# A nanobody against acylphosphatase, one question at a time

A histidine on a helix of bacterial acylphosphatase, our target, sits ringed by side chains from all three binding loops of a nanobody. Every structure and binding effect here comes from computation, not measurement.

Target: MHIARYFLISGRVQGVGYRYFAMRAANHYQLSGYVRNLISGQVEIIVEGQREAIEGFKKELAAGPYHAQVVQLEEKVLEISGRYQGFRIDY

Starting nanobody: QVQLVESGGGLVQAGGSLRLSCAASGITVSTYLMAWYRQDPGKQRALVARIFSDGFIIYDDSVKGRFTISRDNAKNTVHLQMNSLKPEDTAVYYCNAVNLRTGPDYWGQGTQVTVSS

Here is the predicted structure of the unmutated complex.
Amino acid sequence: MHIARYFLISGRVQGVGYRYFAMRAANHYQLSGYVRNLISGQVEIIVEGQREAIEGFKKELAAGPYHAQVVQLEEKVLEISGRYQGFRIDY
Amino acid sequence: QVQLVESGGGLVQAGGSLRLSCAASGITVSTYLMAWYRQDPGKQRALVARIFSDGFIIYDDSVKGRFTISRDNAKNTVHLQMNSLKPEDTAVYYCNAVNLRTGPDYWGQGTQVTVSS
């Protein structure tokens, strides 16, 4: 089932390779969307793809790369837009 | 040092079966993204199947229903059961390991699969 999700990640998640980690994970899970840093210090992610792949990706986001400390991961259901080709870091 | 060693390749008639094995040392297959890729002469390696640490599996459409990837954590080994083989499945098959948090991807030396008509 093809779905869309928004994730908001809080903690020590900027300047620790989180966006690159997220992009690598998304590519291996064959997900589309983007990741970017927010001025708040949080990381924002939109993904579209298979439900089971997004569930595995969410577990990777909660764990994060070695130097990150994820304190909170918030999730919102989105409607599929179909507008993303691949997964990119958006600056 | 990381080592991936493939075995189980060979010559088989169309419709037959082979079971490929990838024995890993220096990494733990349960915590890596493990995959089988194939390479045709003059082409780039292409994904055949991937198994994720949580058990999620991706197959290339051309092998769905015929190939099964599996992981034996106790033996630190990954397998590819190849059934209903076709001449088009002829290629060198490579084991691949990825950790999303660290370092380089790892590759085995490959094992030849040849499917005769």
């Amino acid at each position: 089932m093809h779905i869309a999700r928004y994730f908001l990640i809080s903690g020590r998640v900027q300047g620790v390779g989180y966006r690159y980690f997220a992009m690598r994970a998304a590519n291996h899970y064959q997900l589309s969307g983007y990741v970017r840093n927010l001025i708040s210090g949080q990381v924002e992610i939109i993904v579209e793809g298979q439900r089971e792949a997004i569930e595995g990706f969410k577990k990777e986001l909660a764990a994060g790369p070695y130097h990150a400390q994820v304190v909170q991961l918030e999730e919102k259901v989105l409607e599929i837009s179909g507008r993303y080709q691949g997964f990119r870091i958006d600056y | 040092q990381v080592q991936l060693v493939e075995s189980g390749g060979g010559l088989v008639q169309a419709g037959g079966s082979l079971r490929l094995s990838c024995a890993a040392s220096g990494i733990t297959v349960s915590t890596y993204l493990m995959a089988w890729y194939r390479q045709d002469p003059g082409k780039q390696r292409a994904l055949v199947a991937r198994i994720f640490s949580d058990g999620f599996i991706i197959y290339d459409d051309s092998v769905k229903g015929r190939f099964t990837i599996s992981r034996d954590n106790a033996k630190n080994t990954v397998h590819l059961q190849m059934n209903s083989l076709k001449p088009e499945d002829t290629a060198v098959y490579y084991c691949n390991a990825v950790n999303l948090r660290t370092g380089p991807d790892y590759w085995g030396q490959g094992t030849q699969v040849t499917v005769s008509s």

Numbering is sequential along each chain, not by an antibody scheme, and that histidine is target His28. Each step alters the template, meaning the best nanobody so far.

## Leucine 100 to isoleucine

After leucine 100 becomes isoleucine, how well does the nanobody bind? Far less well, the prediction says. In CDR3, Leu100 nestles among target Phe21, Arg24, Ala25, His28 and Glu60, its backbone hydrogen-bonding to Arg24. Isoleucine yields no reliable complex, perhaps because branching beside the backbone fits poorly here.

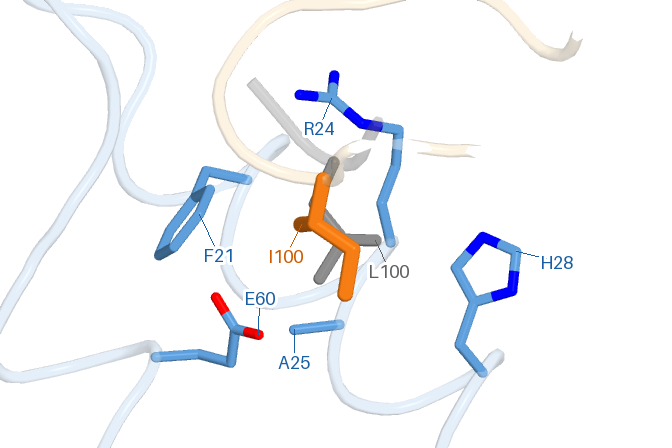
Leucine 100 to isoleucine, old side chain gray and new orange, with target Phe21, Arg24, Ala25, His28 and Glu60 in blue. Here and below, any dashes link polar atoms that lie close in one sampled model; the text goes by what most predictions agree on, which may be fewer bonds.

## Valine 98 to proline

True or false: proline at 98 loosens binding? True, and the predicted loss is large. Val98 in CDR3 rests against target His28, whereas the variant cannot be placed with confidence. Proline restricts the backbone and removes its amide hydrogen, which may distort the loop.

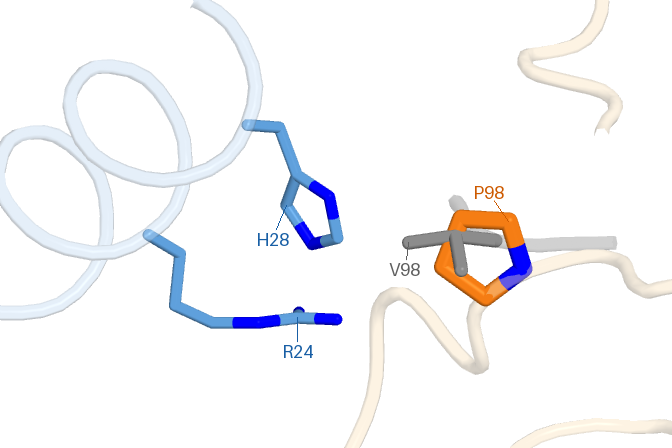
Valine 98 to proline, laid onto the template's pose, with target Arg24 and His28.

## Leucine 100 to methionine

Which way does binding move with methionine at 100? Sharply downward, as modelled. Leucine's cluster of contacts gives way to an uncertain pose. Since methionine and isoleucine are both hydrophobic, this spot seems to require leucine's shape too.

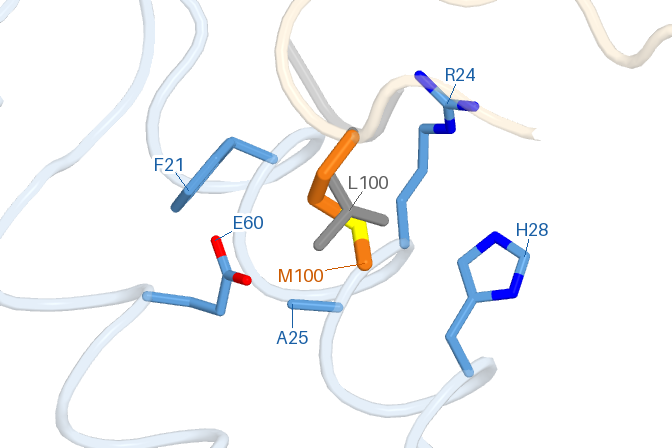
Leucine 100 to methionine, with target Phe21, Arg24, Ala25, His28 and Glu60.

## Aspartate 54 to threonine, threonine 102 to serine

What does this pair do to binding? It enhances predicted binding and becomes the template. In CDR2, Asp54 grazes target Tyr29, Gly56 and Lys59, and threonine only Lys59. In CDR3, position 102 loses its faint touch on target Arg24. Nanobody Arg101 gives up target Phe21 and a salt bridge with Glu60, gaining a backbone-to-backbone hydrogen bond with Tyr66. Removing negative charge near target Glu60 may help, but neither substitution is tested alone.

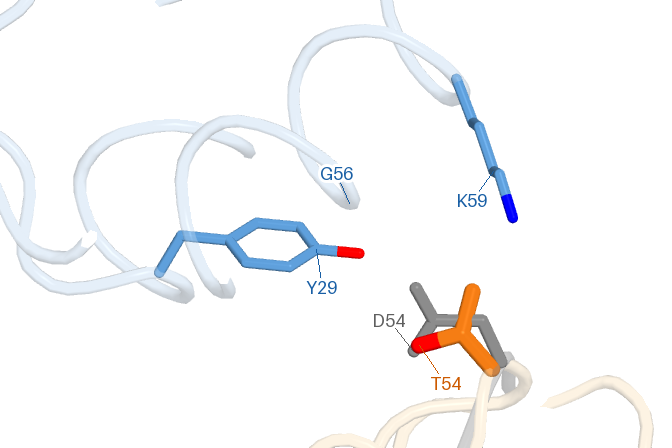
Aspartate 54 to threonine, with target Tyr29, Gly56 and Lys59.

## Leucine 100 to isoleucine, arginine 101 to isoleucine

With isoleucine at both positions, how well does it bind? Much less well, by prediction. The template's Arg101 lies against target Ala63 and hydrogen-bonds to the backbones of Gly64 and Tyr66. The variant has no convincing pose, though isoleucine at 100, already damaging alone, could account for that.

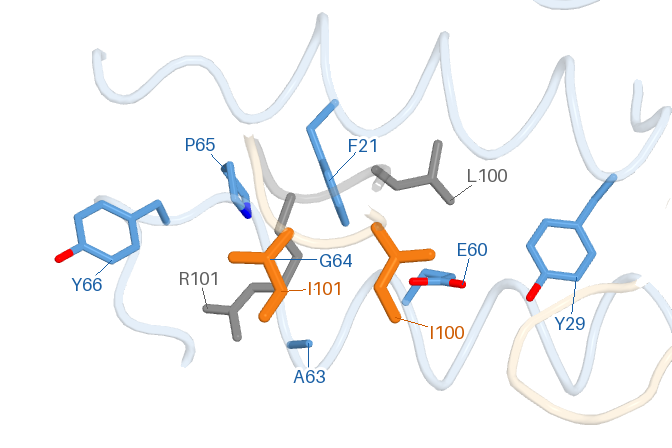
Leucine 100 and arginine 101 to isoleucine, laid onto the template's pose, with target residues including Glu60, Ala63, Gly64 and Tyr66.

## Phenylalanine 52 to isoleucine, valine 98 to leucine

True or false: this variant binds less tightly than the template? True, by a wide computed margin. Nanobody Phe52 and Val98 both meet target His28, and Phe52 also meets Tyr29. No dependable complex emerges afterward; the lost aromatic ring, the added bulk at 98, or both may be responsible.

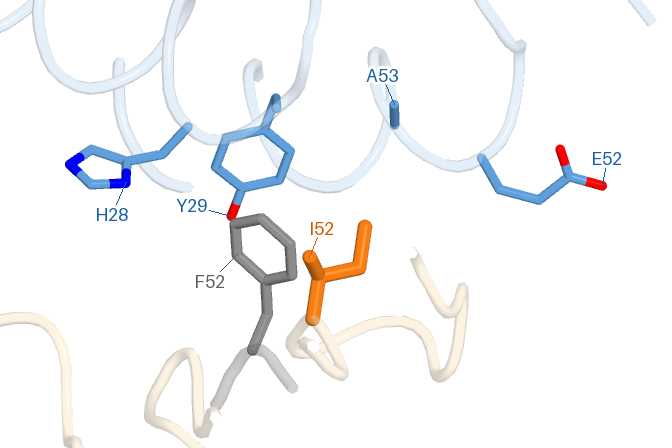
Phenylalanine 52 to isoleucine, with target His28, Tyr29, Glu52 and Ala53.

## Isoleucine 58 to valine

Where does binding go with valine at 58? Steeply down in the prediction. Ile58 in CDR2 leans on target Tyr29 and Gln30, and one carbon fewer leaves the whole pose in doubt. Valine may be too short to reach them.

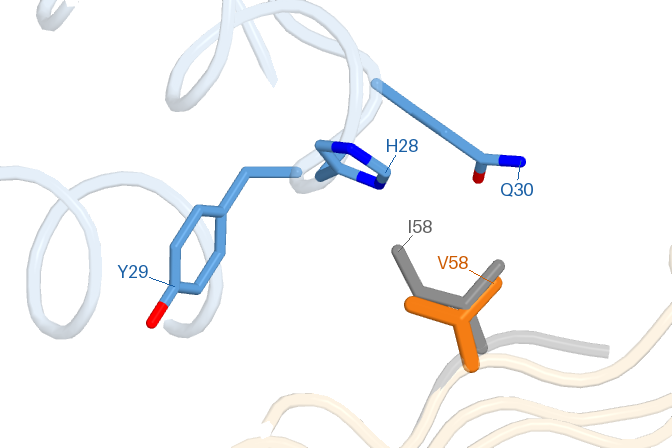
Isoleucine 58 to valine, with target His28, Tyr29 and Gln30.

## Threonine 28 to proline, phenylalanine 56 to tyrosine, isoleucine 58 to leucine

What do these three substitutions do? They improve modelled binding, and all enter the template. Nanobody position 28, in CDR1, has no lasting contact before or after. Tyr56 keeps phenylalanine's contacts with target Tyr29, Glu52 and Ala53, while Leu58 keeps isoleucine's with Tyr29 and Gln30. These unchanged contacts do not explain the gain.

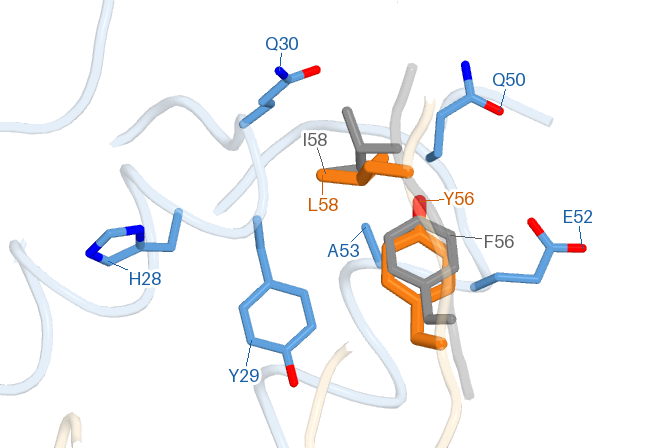
Phenylalanine 56 to tyrosine and isoleucine 58 to leucine, with target residues including Tyr29, Gln30, Glu52 and Ala53.

## Leucine 33 to alanine

After leucine 33 becomes alanine, how well does it bind? Far better, the computation says, so alanine stays. This CDR1 position no longer reaches target His28. Elsewhere, nanobody Thr54 gains contact with target Gly56 and Glu60, and nanobody Asn99 hydrogen-bonds to target Tyr66. Nanobody Arg50 loses its packing against His28 and its bond to that residue's backbone, and Leu58 leaves target Tyr29. Less bulk plausibly lets the nanobody settle differently.

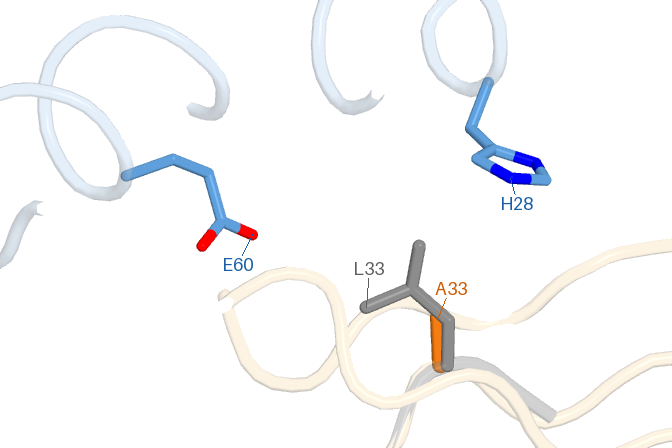
Leucine 33 to alanine, with target His28 and Glu60.

## Arginine 50 to glycine, threonine 54 to lysine, asparagine 99 to tyrosine

True or false: this trio weakens binding? True; predicted binding falls a long way. Each original residue hydrogen-bonds to the target: Arg50 to His28, Thr54 to Tyr29 and Asn99 to Tyr66. The variant lacks a trustworthy pose, possibly from losing those bonds, but we cannot apportion the blame.

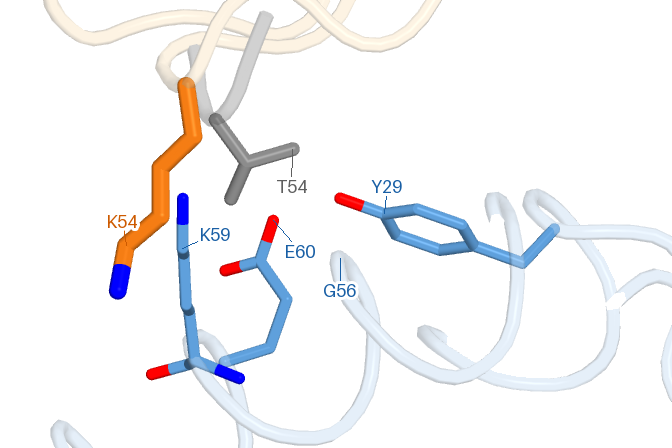
Threonine 54 to lysine, laid onto the template's pose, with target Tyr29, Gly56, Lys59 and Glu60.

## Tyrosine 56 to methionine

Which direction does methionine at 56 take binding? Far downward, as computed. Methionine still touches target Tyr29, Glu52 and Ala53, and nanobody Arg50 and Leu58 regain packing against target His28 and Tyr29, respectively. But nanobody Thr54 loses its bond to Tyr29 and its contacts with target Gly56 and Lys59. A rigid ring at 56 may help position CDR2.

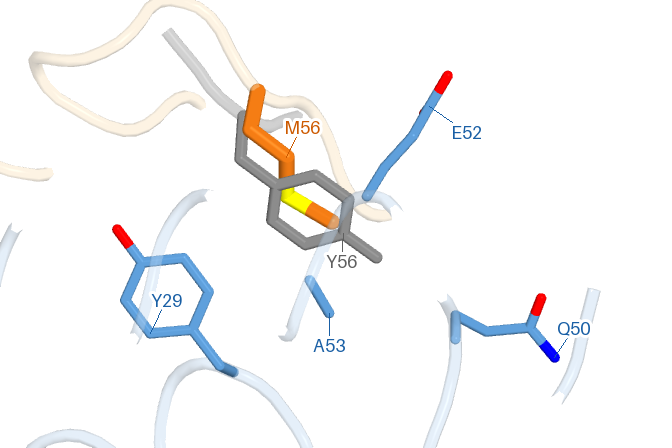
Tyrosine 56 to methionine, with target Tyr29, Gln50, Glu52 and Ala53.

## Threonine 54 to arginine

What does arginine at 54 do to binding? It is expected to impair it. Arginine keeps contact with target Lys59 and Glu60 and forms a salt bridge with the latter, but forfeits the Tyr29 hydrogen bond and the Gly56 contact. The charge pair apparently cannot repay threonine's close fit.

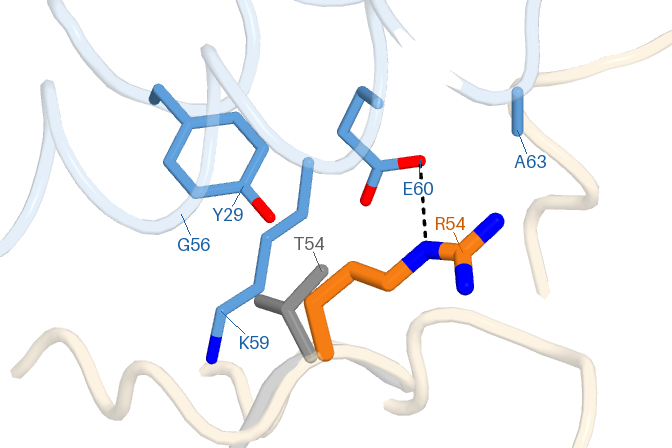
Threonine 54 to arginine, with target Tyr29, Gly56, Lys59, Glu60 and Ala63.

## Phenylalanine 52 to tyrosine, leucine 58 to lysine

After these two substitutions, how well does it bind? Much worse, by prediction. In the template, Phe52 presses on target His28 and Tyr29, and Leu58 on target Gln30; the variant has no credible placement. Either a hydroxyl or a charge could be costly to bury there.

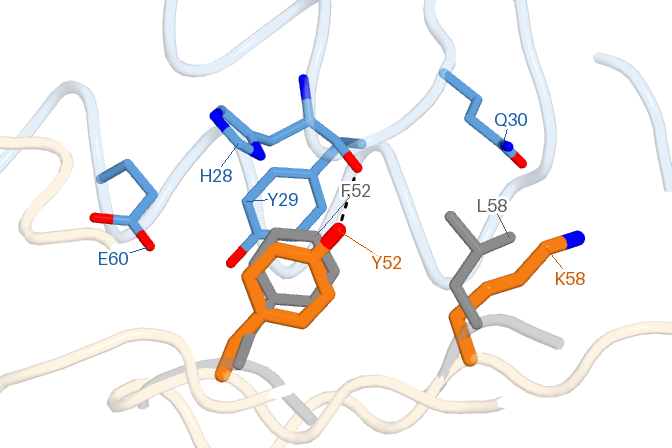
Phenylalanine 52 to tyrosine and leucine 58 to lysine, with target His28, Tyr29, Gln30 and Glu60.

## Serine 53 to threonine, proline 104 to alanine

True or false: this variant binds less tightly? False; it is predicted to bind more tightly and becomes the template. Position 53 still only brushes target Glu60, and 104 still makes no steady contact. Nanobody Arg50 gains packing against target His28, and Leu100 against target Arg24. Meanwhile, Arg24 loses its salt bridge with nanobody Asp105 and its bond to Asn99's backbone, and nanobody Arg101 loses a bond to target Ala63's backbone. This exchange offers no clear explanation.

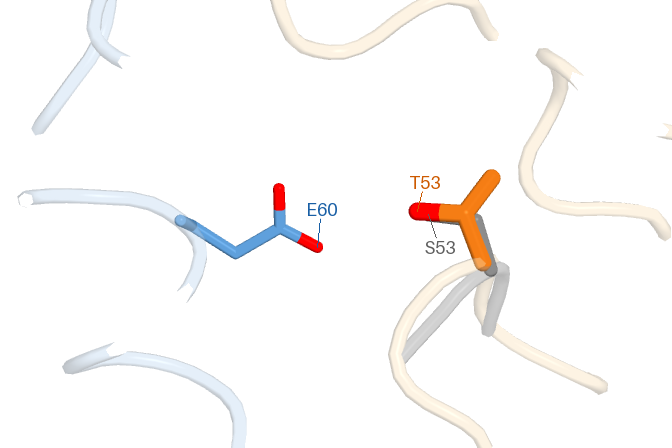
Serine 53 to threonine, with target Glu60.

## Valine 98 to asparagine, asparagine 99 to aspartate

Which way does binding move with this pair? Hardly anywhere in the prediction, so the template stands. Asn98 touches target His28 as valine does, and Asp99 keeps the hydrogen bond to target Tyr66 while also resting against it. Nanobody Leu100 loses its packing against target Arg24. Similar sizes may explain the tolerance.

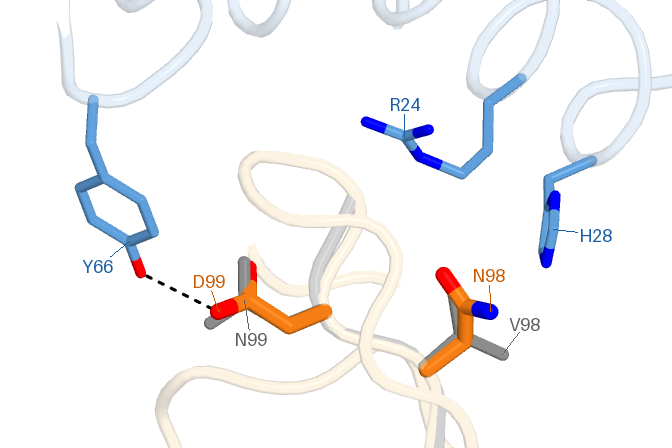
Valine 98 to asparagine and asparagine 99 to aspartate, with target Arg24, His28 and Tyr66.

## Tyrosine 56 to phenylalanine, arginine 101 to leucine

What do these substitutions do to binding? They greatly impair it, as modelled. Phe56 keeps tyrosine's partners, but Leu101 meets target Phe21 and Pro65 in place of Ala63, Tyr66 and the Gly64 backbone. Nanobody Thr54, Asn99 and Leu100 lose target Gly56, Tyr66 and Glu60, respectively. Losing arginine is the likelier cause, since earlier templates carry Phe56, but it is not isolated.

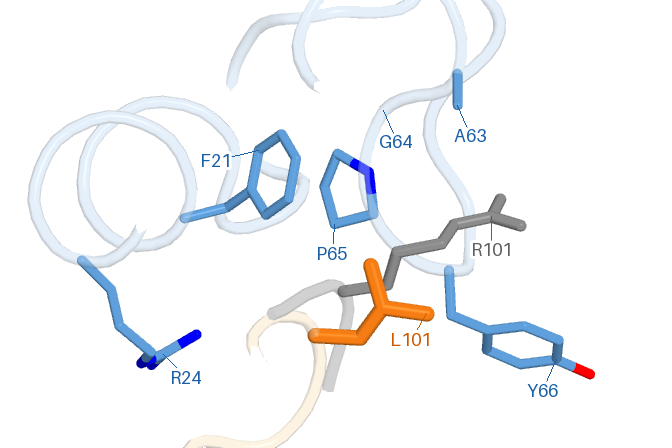
Arginine 101 to leucine, with target Phe21, Arg24, Ala63, Gly64, Pro65 and Tyr66.

## What this target wants

The best design is the template formed by adding Thr53 and Ala104. It also carries Pro28, Ala33, Thr54, Tyr56, Leu58 and Ser102, has a confidently modelled interface, and is predicted to bind far better than the start.

Final nanobody: QVQLVESGGGLVQAGGSLRLSCAASGIPVSTYAMAWYRQDPGKQRALVARIFTTGYILYDDSVKGRFTISRDNAKNTVHLQMNSLKPEDTAVYYCNAVNLRSGADYWGQGTQVTVSS

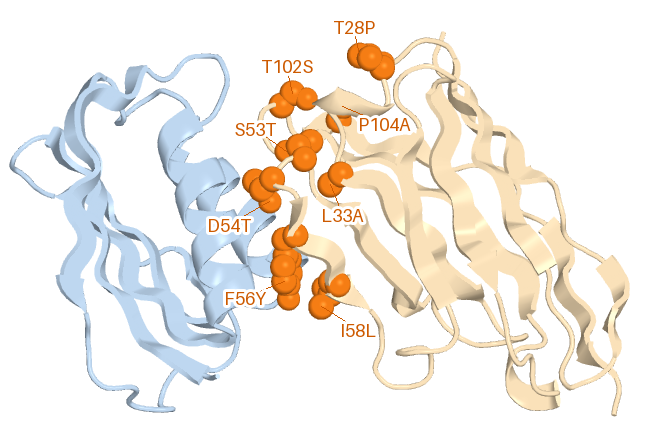
The final complex, target pale blue and nanobody pale orange, with side chains that differ from the start as orange spheres.

The predictions favor surrounding target His28 with nanobody Arg50, Phe52, a compact residue at 98 and leucine at 100, while keeping 33 small. Along target Tyr29 and Gln30, they favor a hydrogen-bonding threonine at 54, an aromatic ring at 56, and leucine or isoleucine at 58. Toward the target's loop from Gly64 to Tyr66, they favor Arg101 and a small hydrogen-bonding side chain at 99, with Ser102 alongside.

They disfavor isoleucine or methionine at 100, proline at 98, valine at 58, methionine at 56, and a long positive side chain at 54, even one that makes a salt bridge.